# Nanobody mutations at an interface with ubiquitin-related modifier 1

The starting design is a 125-residue nanobody (VHH) modelled against the ubiquitin-related modifier 1 homolog from Cucujiformia. All structures and effects here come from computer prediction, and real binding could differ.

Target: MKVNCEYGGGCDLLFGTKQETYELPSSSTAWTVGELLLWLAEKHLKTTQENFLQGDSVRPGILVMINEMDWELLDTTNYVLKENDTVIFFSTLHGG

Starting nanobody: QVQLQESGGGLVQAGGSLRLSCAASGGTSSIYGVGWFRQAPGKEREFVAASRWRGDTTYYADSVRGRFTISRDNAKNTVYLEMNSLKPEDTAVYYCAASVRIGSDDDPRGLELFWGQGTQVTVSS

Folding the sequences together gives this model.
Amino acid sequence: MKVNCEYGGGCDLLFGTKQETYELPSSSTAWTVGELLLWLAEKHLKTTQENFLQGDSVRPGILVMINEMDWELLDTTNYVLKENDTVIFFSTLHGG
Amino acid sequence: QVQLQESGGGLVQAGGSLRLSCAASGGTSSIYGVGWFRQAPGKEREFVAASRWRGDTTYYADSVRGRFTISRDNAKNTVYLEMNSLKPEDTAVYYCAASVRIGSDDDPRGLELFWGQGTQVTVSS
Repeated sequence: MKVNCEYGGGCDLLFGTKQETYELPSSSTAWTVGELLLWLAEKHLKTTQENFLQGDSVRPGILVMINEMDWELLDTTNYVLKENDTVIFFSTLHGG
Repeated sequence: QVQLQESGGGLVQAGGSLRLSCAASGGTSSIYGVGWFRQAPGKEREFVAASRWRGDTTYYADSVRGRFTISRDNAKNTVYLEMNSLKPEDTAVYYCAASVRIGSDDDPRGLELFWGQGTQVTVSS
């Protein structure tokens, strides 16, 4: 399953890119955004996980959008990913 | 500033139907998405359904898929939730929500989520 991830506001520094399309490993169950976060932190994050994750979610100050909608309007970490979904991670870094 | 007002809640017997409405006013041209959430007593607010404001993409919680339908009338700035085959576990306060562009079009920090005050739905056996 393919998903498109975009990184901005400092998240691009955490991942070393502004955007990347990932082929998620096959699974017997559907992928959630929560599982995507863990997979990204394990496989693609260029820094410590605490710069991206807090608990089961993103670090405070990271905004998440799914297909141009704030994930808070969707089911946040429980949102079930669909083929070619776009997930945007945008950090509100201190000092700009 | 977007304001949201829900209506259409009430008491209904199990197996019955209700249609909730959510009227949006104030800056509605900046709405990007809309949704419904619910909160039962003693529980956390949970996702029910969402729709893009433009286009046909809709999303549903598994517990309501096939029974509830989200729709909208953009000319009236109104979002609907048609609830069919209602069950006692659907009893909750239902909240309308909207994702609204407050800042510049190219700045994700310019999106904000607005909430209505809620409408009570009670499903009796």

Numbering runs sequentially along each chain, without an antibody scheme. The binder's framework residues F37 and F47 rest against target L73, L74 and D75. In CDR2, R52 forms a salt bridge with target E68 and a hydrogen bond to the N67 backbone. CDR3 covers the target's strand residues L63, M65 and F90 and reaches the helical pair E72 and L73. Mutations always refer to the binder.

## CDR2 and the strand face

The binder with Y59L should bind less tightly than the starting design. This CDR2 tyrosine lies across target M69, L74 and Y79, whereas the leucine mutant has no reliable pose. Hydrophobicity alone seems insufficient here, and the starting design stays.

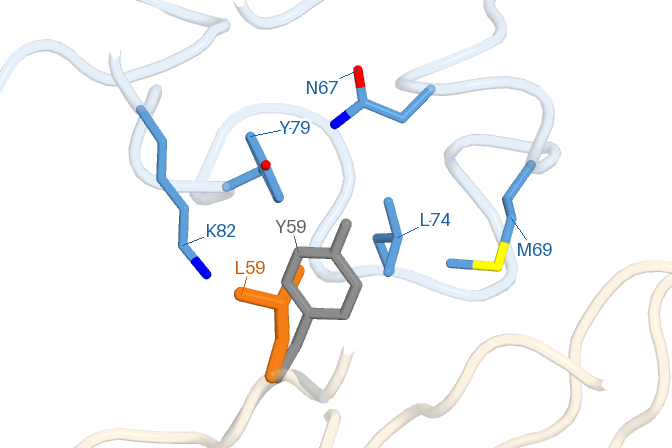
Y59L overlaid on the earlier pose near target M69, L74 and Y79, with the old side chain gray, the new one orange and target residues blue. In every panel, a dashed line is a polar contact in that particular model; the text follows the consensus of the predictions, so the two can differ.

Introduced into CDR3, P108T/R109V leaves predicted affinity about the same. P108 sits against target F90, and R109 against L63, F90 and T92; their replacements only graze that face. New contacts from binder F47 to target L73 and binder S99 to target D70 may compensate. The pair is not kept.

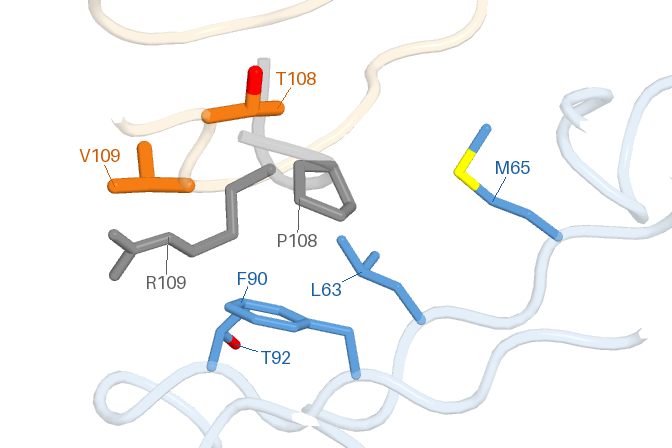
P108T/R109V beside target L63, M65, F90 and T92.

## Around target M69, L73 and L74

With G33I, predicted binding deteriorates sharply. This CDR1 glycine just brushes target M69 and L73, and the mutant cannot be placed with confidence. There is probably no room for a branched side chain.

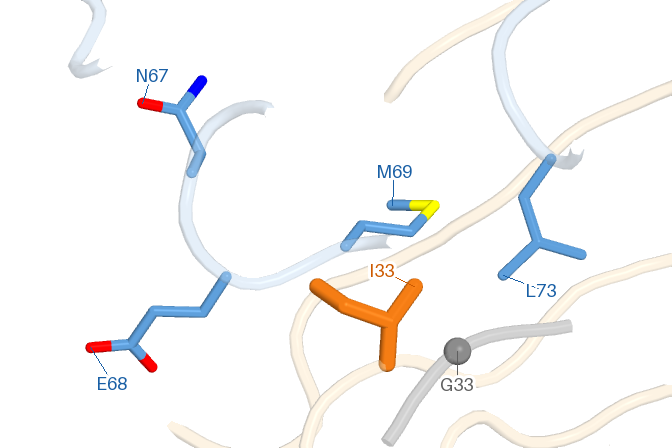
G33I near target N67, E68, M69 and L73.

The G35M/A98M mutant should bind far more weakly than the starting design. G35 in CDR1 lightly touches target L73, while A98 in CDR3 has no consistent target contact. No dependable pose emerges. Two long side chains could crowd the interface or the nanobody itself, but their effects cannot be separated.

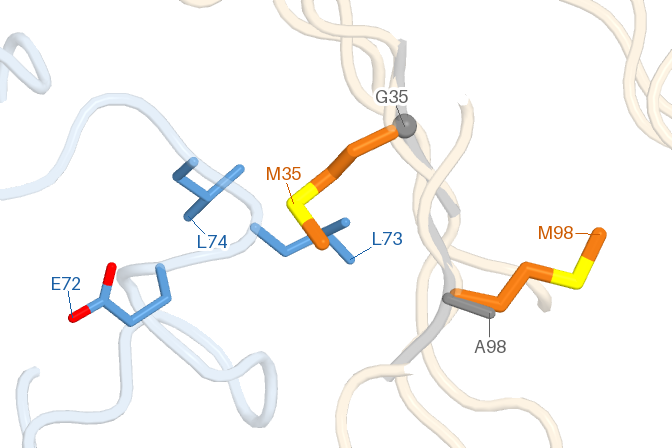
G35M/A98M overlaid on the earlier pose near target E72, L73 and L74.

Y59D gives a greatly improved predicted affinity. The aspartate gives up the tyrosine's contacts with target M69 and L74, keeps Y79 and forms a salt bridge with K82. Binder Y32, T57 and S99 also gain contacts with target E68, K82 and M69, respectively. The charge pair, which leucine cannot offer, plausibly drives the gain. This becomes the best design so far.

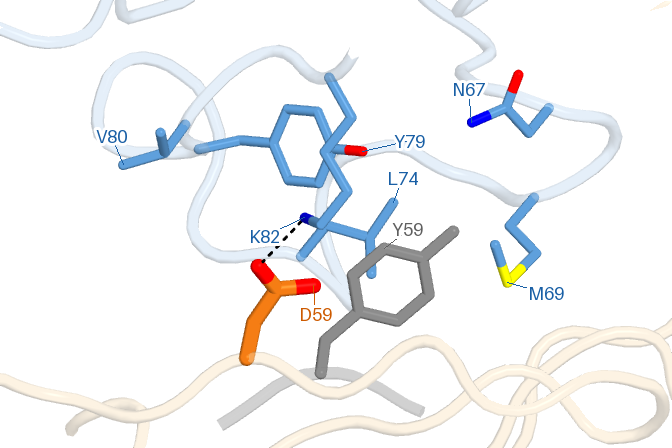
Y59D among target M69, L74, Y79 and K82.

For R52F/R101G, modelled binding falls steeply relative to the Y59D design. There, R52 in CDR2 lies against target M69 and R101 in CDR3 skims M65. The mutant has no trustworthy pose. It removes two positive charges facing an acidic target, though either mutation could be responsible.

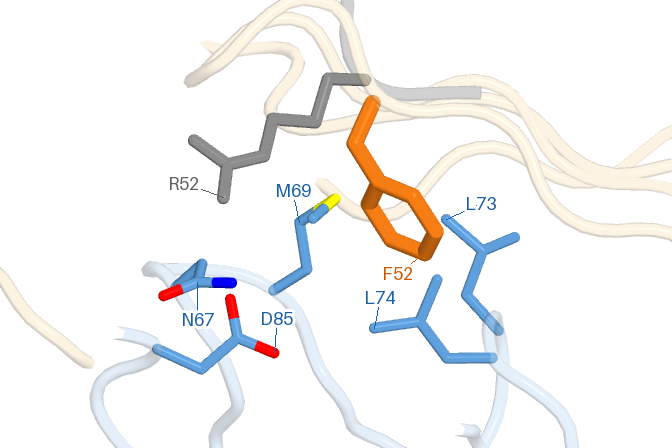
R52F, from the double mutant, overlaid on the earlier pose near target N67, M69, L73 and L74.

## CDR3 and its CDR1 neighbours

The binder with D107T should bind much less tightly than the best design so far. D107 in CDR3 has no stable target contact, and threonine gains one with target F90. However, binder T57 loses target K82, and binder S99 loses both M69 and its hydrogen bond to the D70 backbone. The local gain appears to cost more elsewhere.

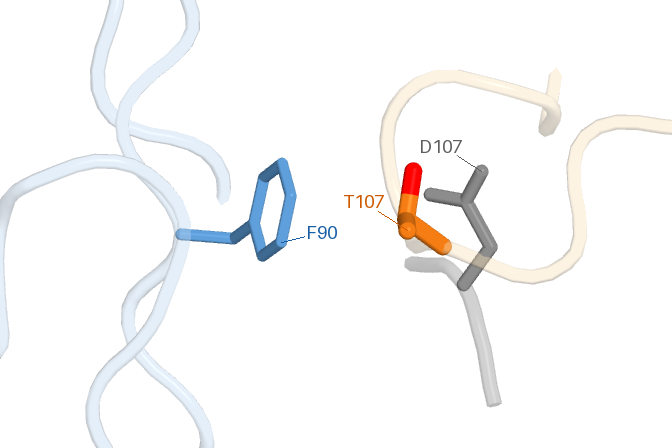
D107T beside target F90.

V34I/D107Y severely compromises predicted affinity. Like valine, isoleucine at CDR1 position 34 only grazes target L73, while the new tyrosine reaches H94 in the target's tail. Some contacts form elsewhere, but binder Y32, T57 and D59 lose target E68, K82 and Y79, respectively. That suggests a shifted pose, attributable to neither mutation alone.

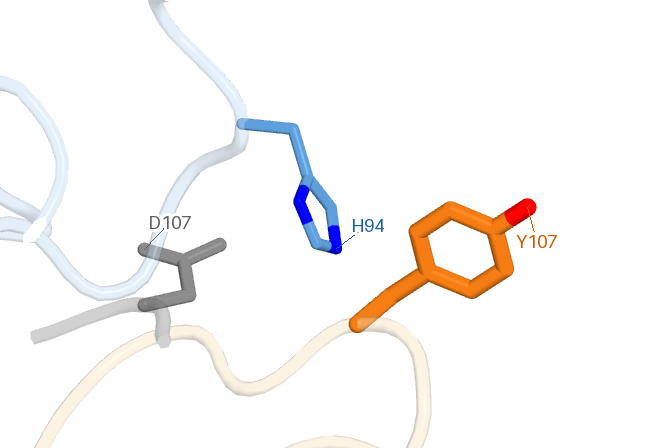
D107Y, from the double mutant, near target H94, with the old binder overlaid on the new pose.

With Y32L, computed binding weakens. The CDR1 tyrosine rests against target E68, whereas leucine only brushes E68 and M69. Binder R52 gains a hydrogen bond to the target's N67 backbone, but T57 and S99 lose the same contacts as with D107T. The larger aromatic side chain may help hold this edge in place.

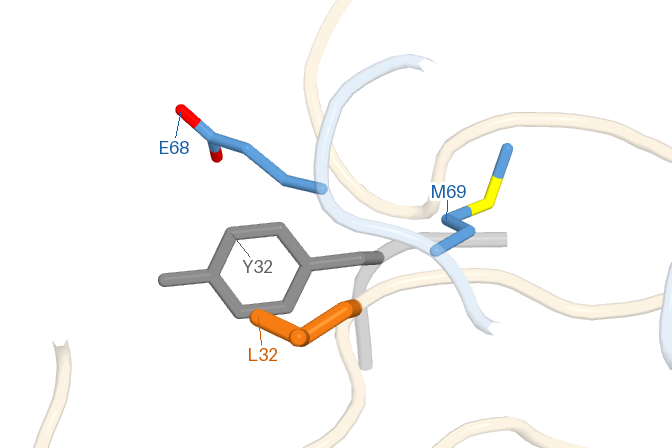
Y32L beside target E68 and M69.

The G35L/R109P mutant is expected to bind far more weakly than the Y59D design, and no convincing pose is found. Leucine adds bulk beside target L73, while proline removes the arginine that spans L63, F90 and T92 and constrains the CDR3 backbone. Either could be costly.

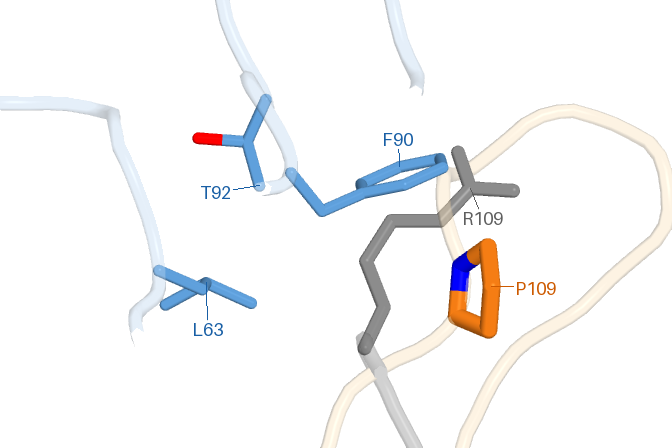
R109P, from the double mutant, near target L63, F90 and T92.

## The K82 edge and the target helix

D59R greatly reduces predicted affinity. The aspartate touches target Y79 and pairs with K82, while the arginine mutant has no reliable placement. Putting a positive charge beside that lysine probably turns attraction into repulsion.

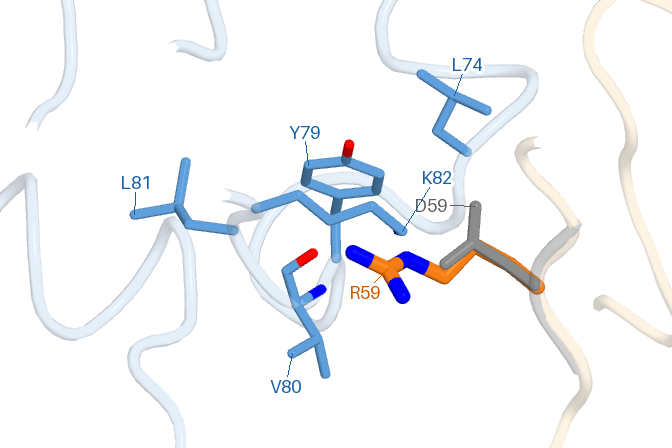
D59R overlaid on the earlier pose near target L74, Y79 and K82.

With L113P, modelled binding deteriorates badly. This CDR3 leucine lies against target E72 and L73, and the mutant has no confident position on the target. Proline likely shortens the hydrophobic reach and may distort the loop.

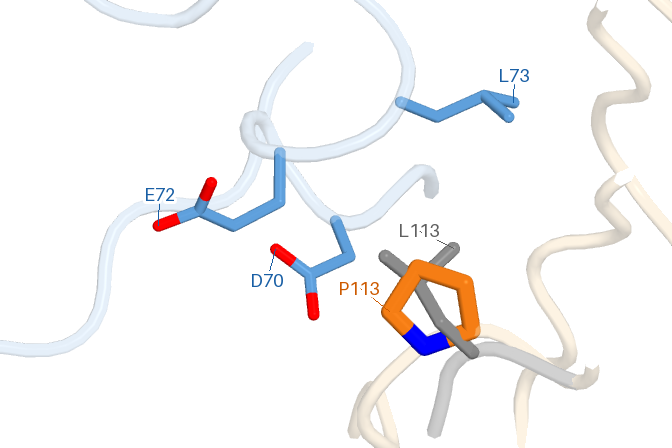
L113P overlaid on the earlier pose near target D70, E72 and L73.

The binder with G33D should bind much more weakly than the best design so far. The glycine's light contact with target M69 and L73 gives way to an uncertain pose. Since isoleucine fares similarly, limited space is a likelier common cause than charge.

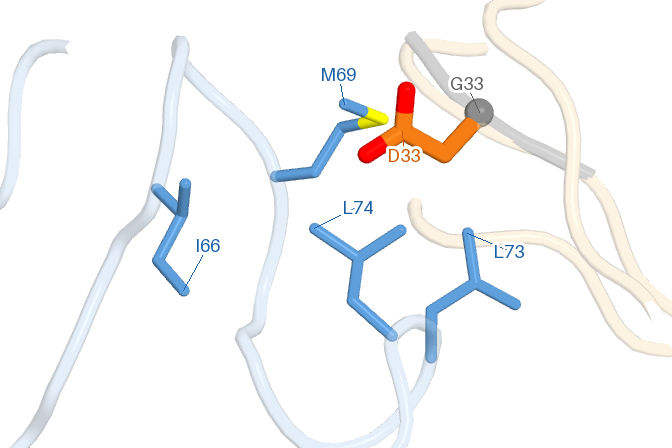
G33D overlaid on the earlier pose near target I66, M69, L73 and L74.

A50L lowers predicted affinity drastically. This CDR2 alanine just reaches target L73 and L74, and the leucine mutant yields no credible pose. A light contact need not mean there is a cavity to fill.

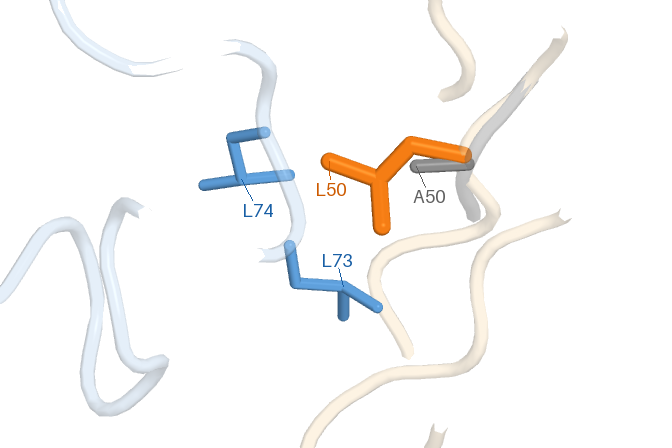
A50L overlaid on the earlier pose near target L73 and L74.

## The M69 and D70 loop and its surroundings

With S99G, predicted binding improves. The CDR3 serine contacts target M69 and L73 and hydrogen-bonds to the D70 backbone; glycine only skims L73. Binder Y32 leaves target E68 and takes over both the M69 contact and the D70 bond, while binder R52 bonds to the N67 backbone. Removing the serine side chain seems to make room for the tyrosine. Although binder T57 loses target K82, Y59D/S99G becomes the best design so far.

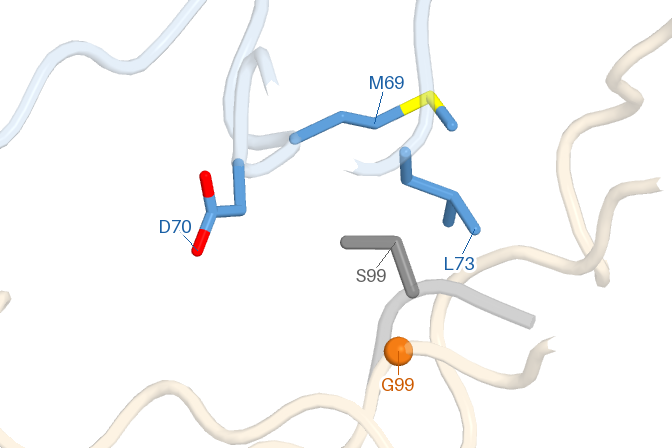
S99G beside target M69, D70 and L73.

The Y32D/R101F mutant should bind far less tightly than that design, and it has no dependable pose. It removes the tyrosine now engaging target M69 and D70, along with an arginine grazing E68. An aspartate near those acidic residues may be repelled, though neither mutation is tested alone.

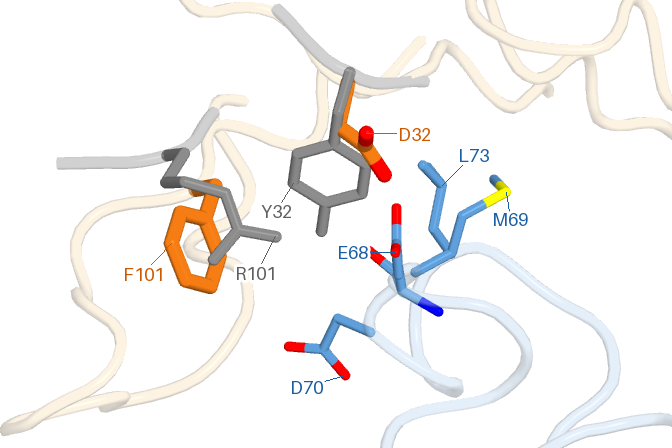
Y32D/R101F overlaid on the earlier pose near target E68, M69, D70 and L73.

Introduced into the Y59D/S99G design, D59Y/D107T improves predicted affinity and is kept. The restored tyrosine trades the salt bridge with target K82 for contacts with M69, L74 and Y79, and threonine reaches F90. Individually, tyrosine at 59 and threonine at 107 each trail aspartate when position 99 is serine. Their effects therefore seem to depend on each other, on G99, or both.

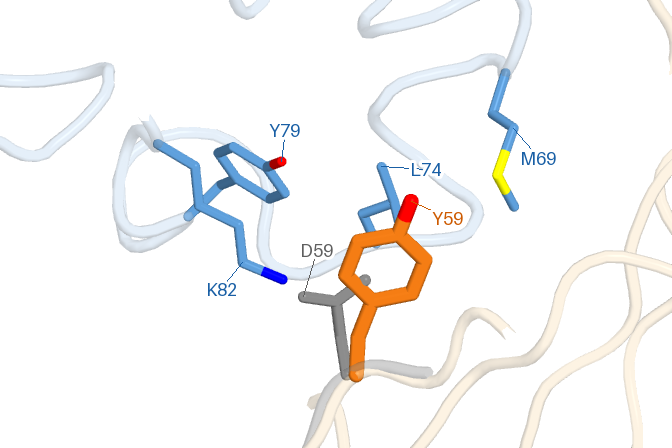
D59Y, from the double mutant, among target M69, L74, Y79 and K82.

## What this target favors

The best design overall differs from the start only by S99G/D107T. It is predicted to bind far better, with a confidently modelled interface.

Final nanobody: QVQLQESGGGLVQAGGSLRLSCAASGGTSSIYGVGWFRQAPGKEREFVAASRWRGDTTYYADSVRGRFTISRDNAKNTVYLEMNSLKPEDTAVYYCAAGVRIGSDDTPRGLELFWGQGTQVTVSS

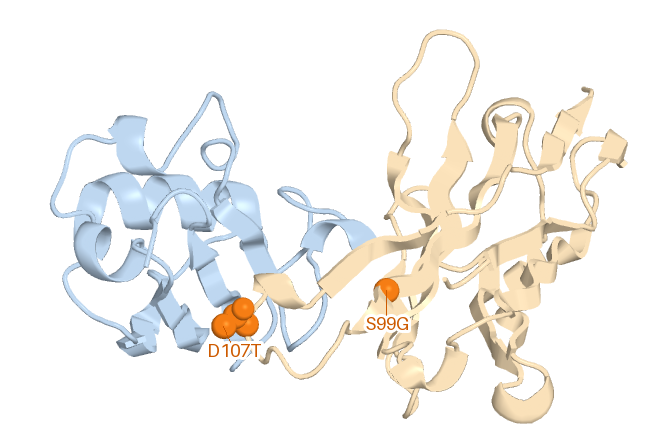
The final complex, with the target pale blue, the binder pale orange and side chains that differ from the start as orange spheres.

The predictions favor broad hydrophobic coverage of target M69, L73 and L74 by binder F37, F47, Y59 and L113, with Y32 and R52 hydrogen-bonding to the target backbone at D70 and N67. On the strand face, binder P108 covers L63, M65, I88 and F90, flanked by T107 and R109 at F90 and L111 at M65, although positions 108 and 109 tolerate some change.

Binder position 59 suits either an aromatic ring or an acid that pairs with target K82, depending on the surrounding sequence; leucine and arginine are disfavored. Threonine at 107 is favored only alongside Y59 and G99. The predictions also favor small residues at 33, 50 and 99, and probably at 35, where larger ones are tested only in pairs. They argue against proline at 113, losing the tyrosine at 32, and adding bulk where the binder already sits close to target L73.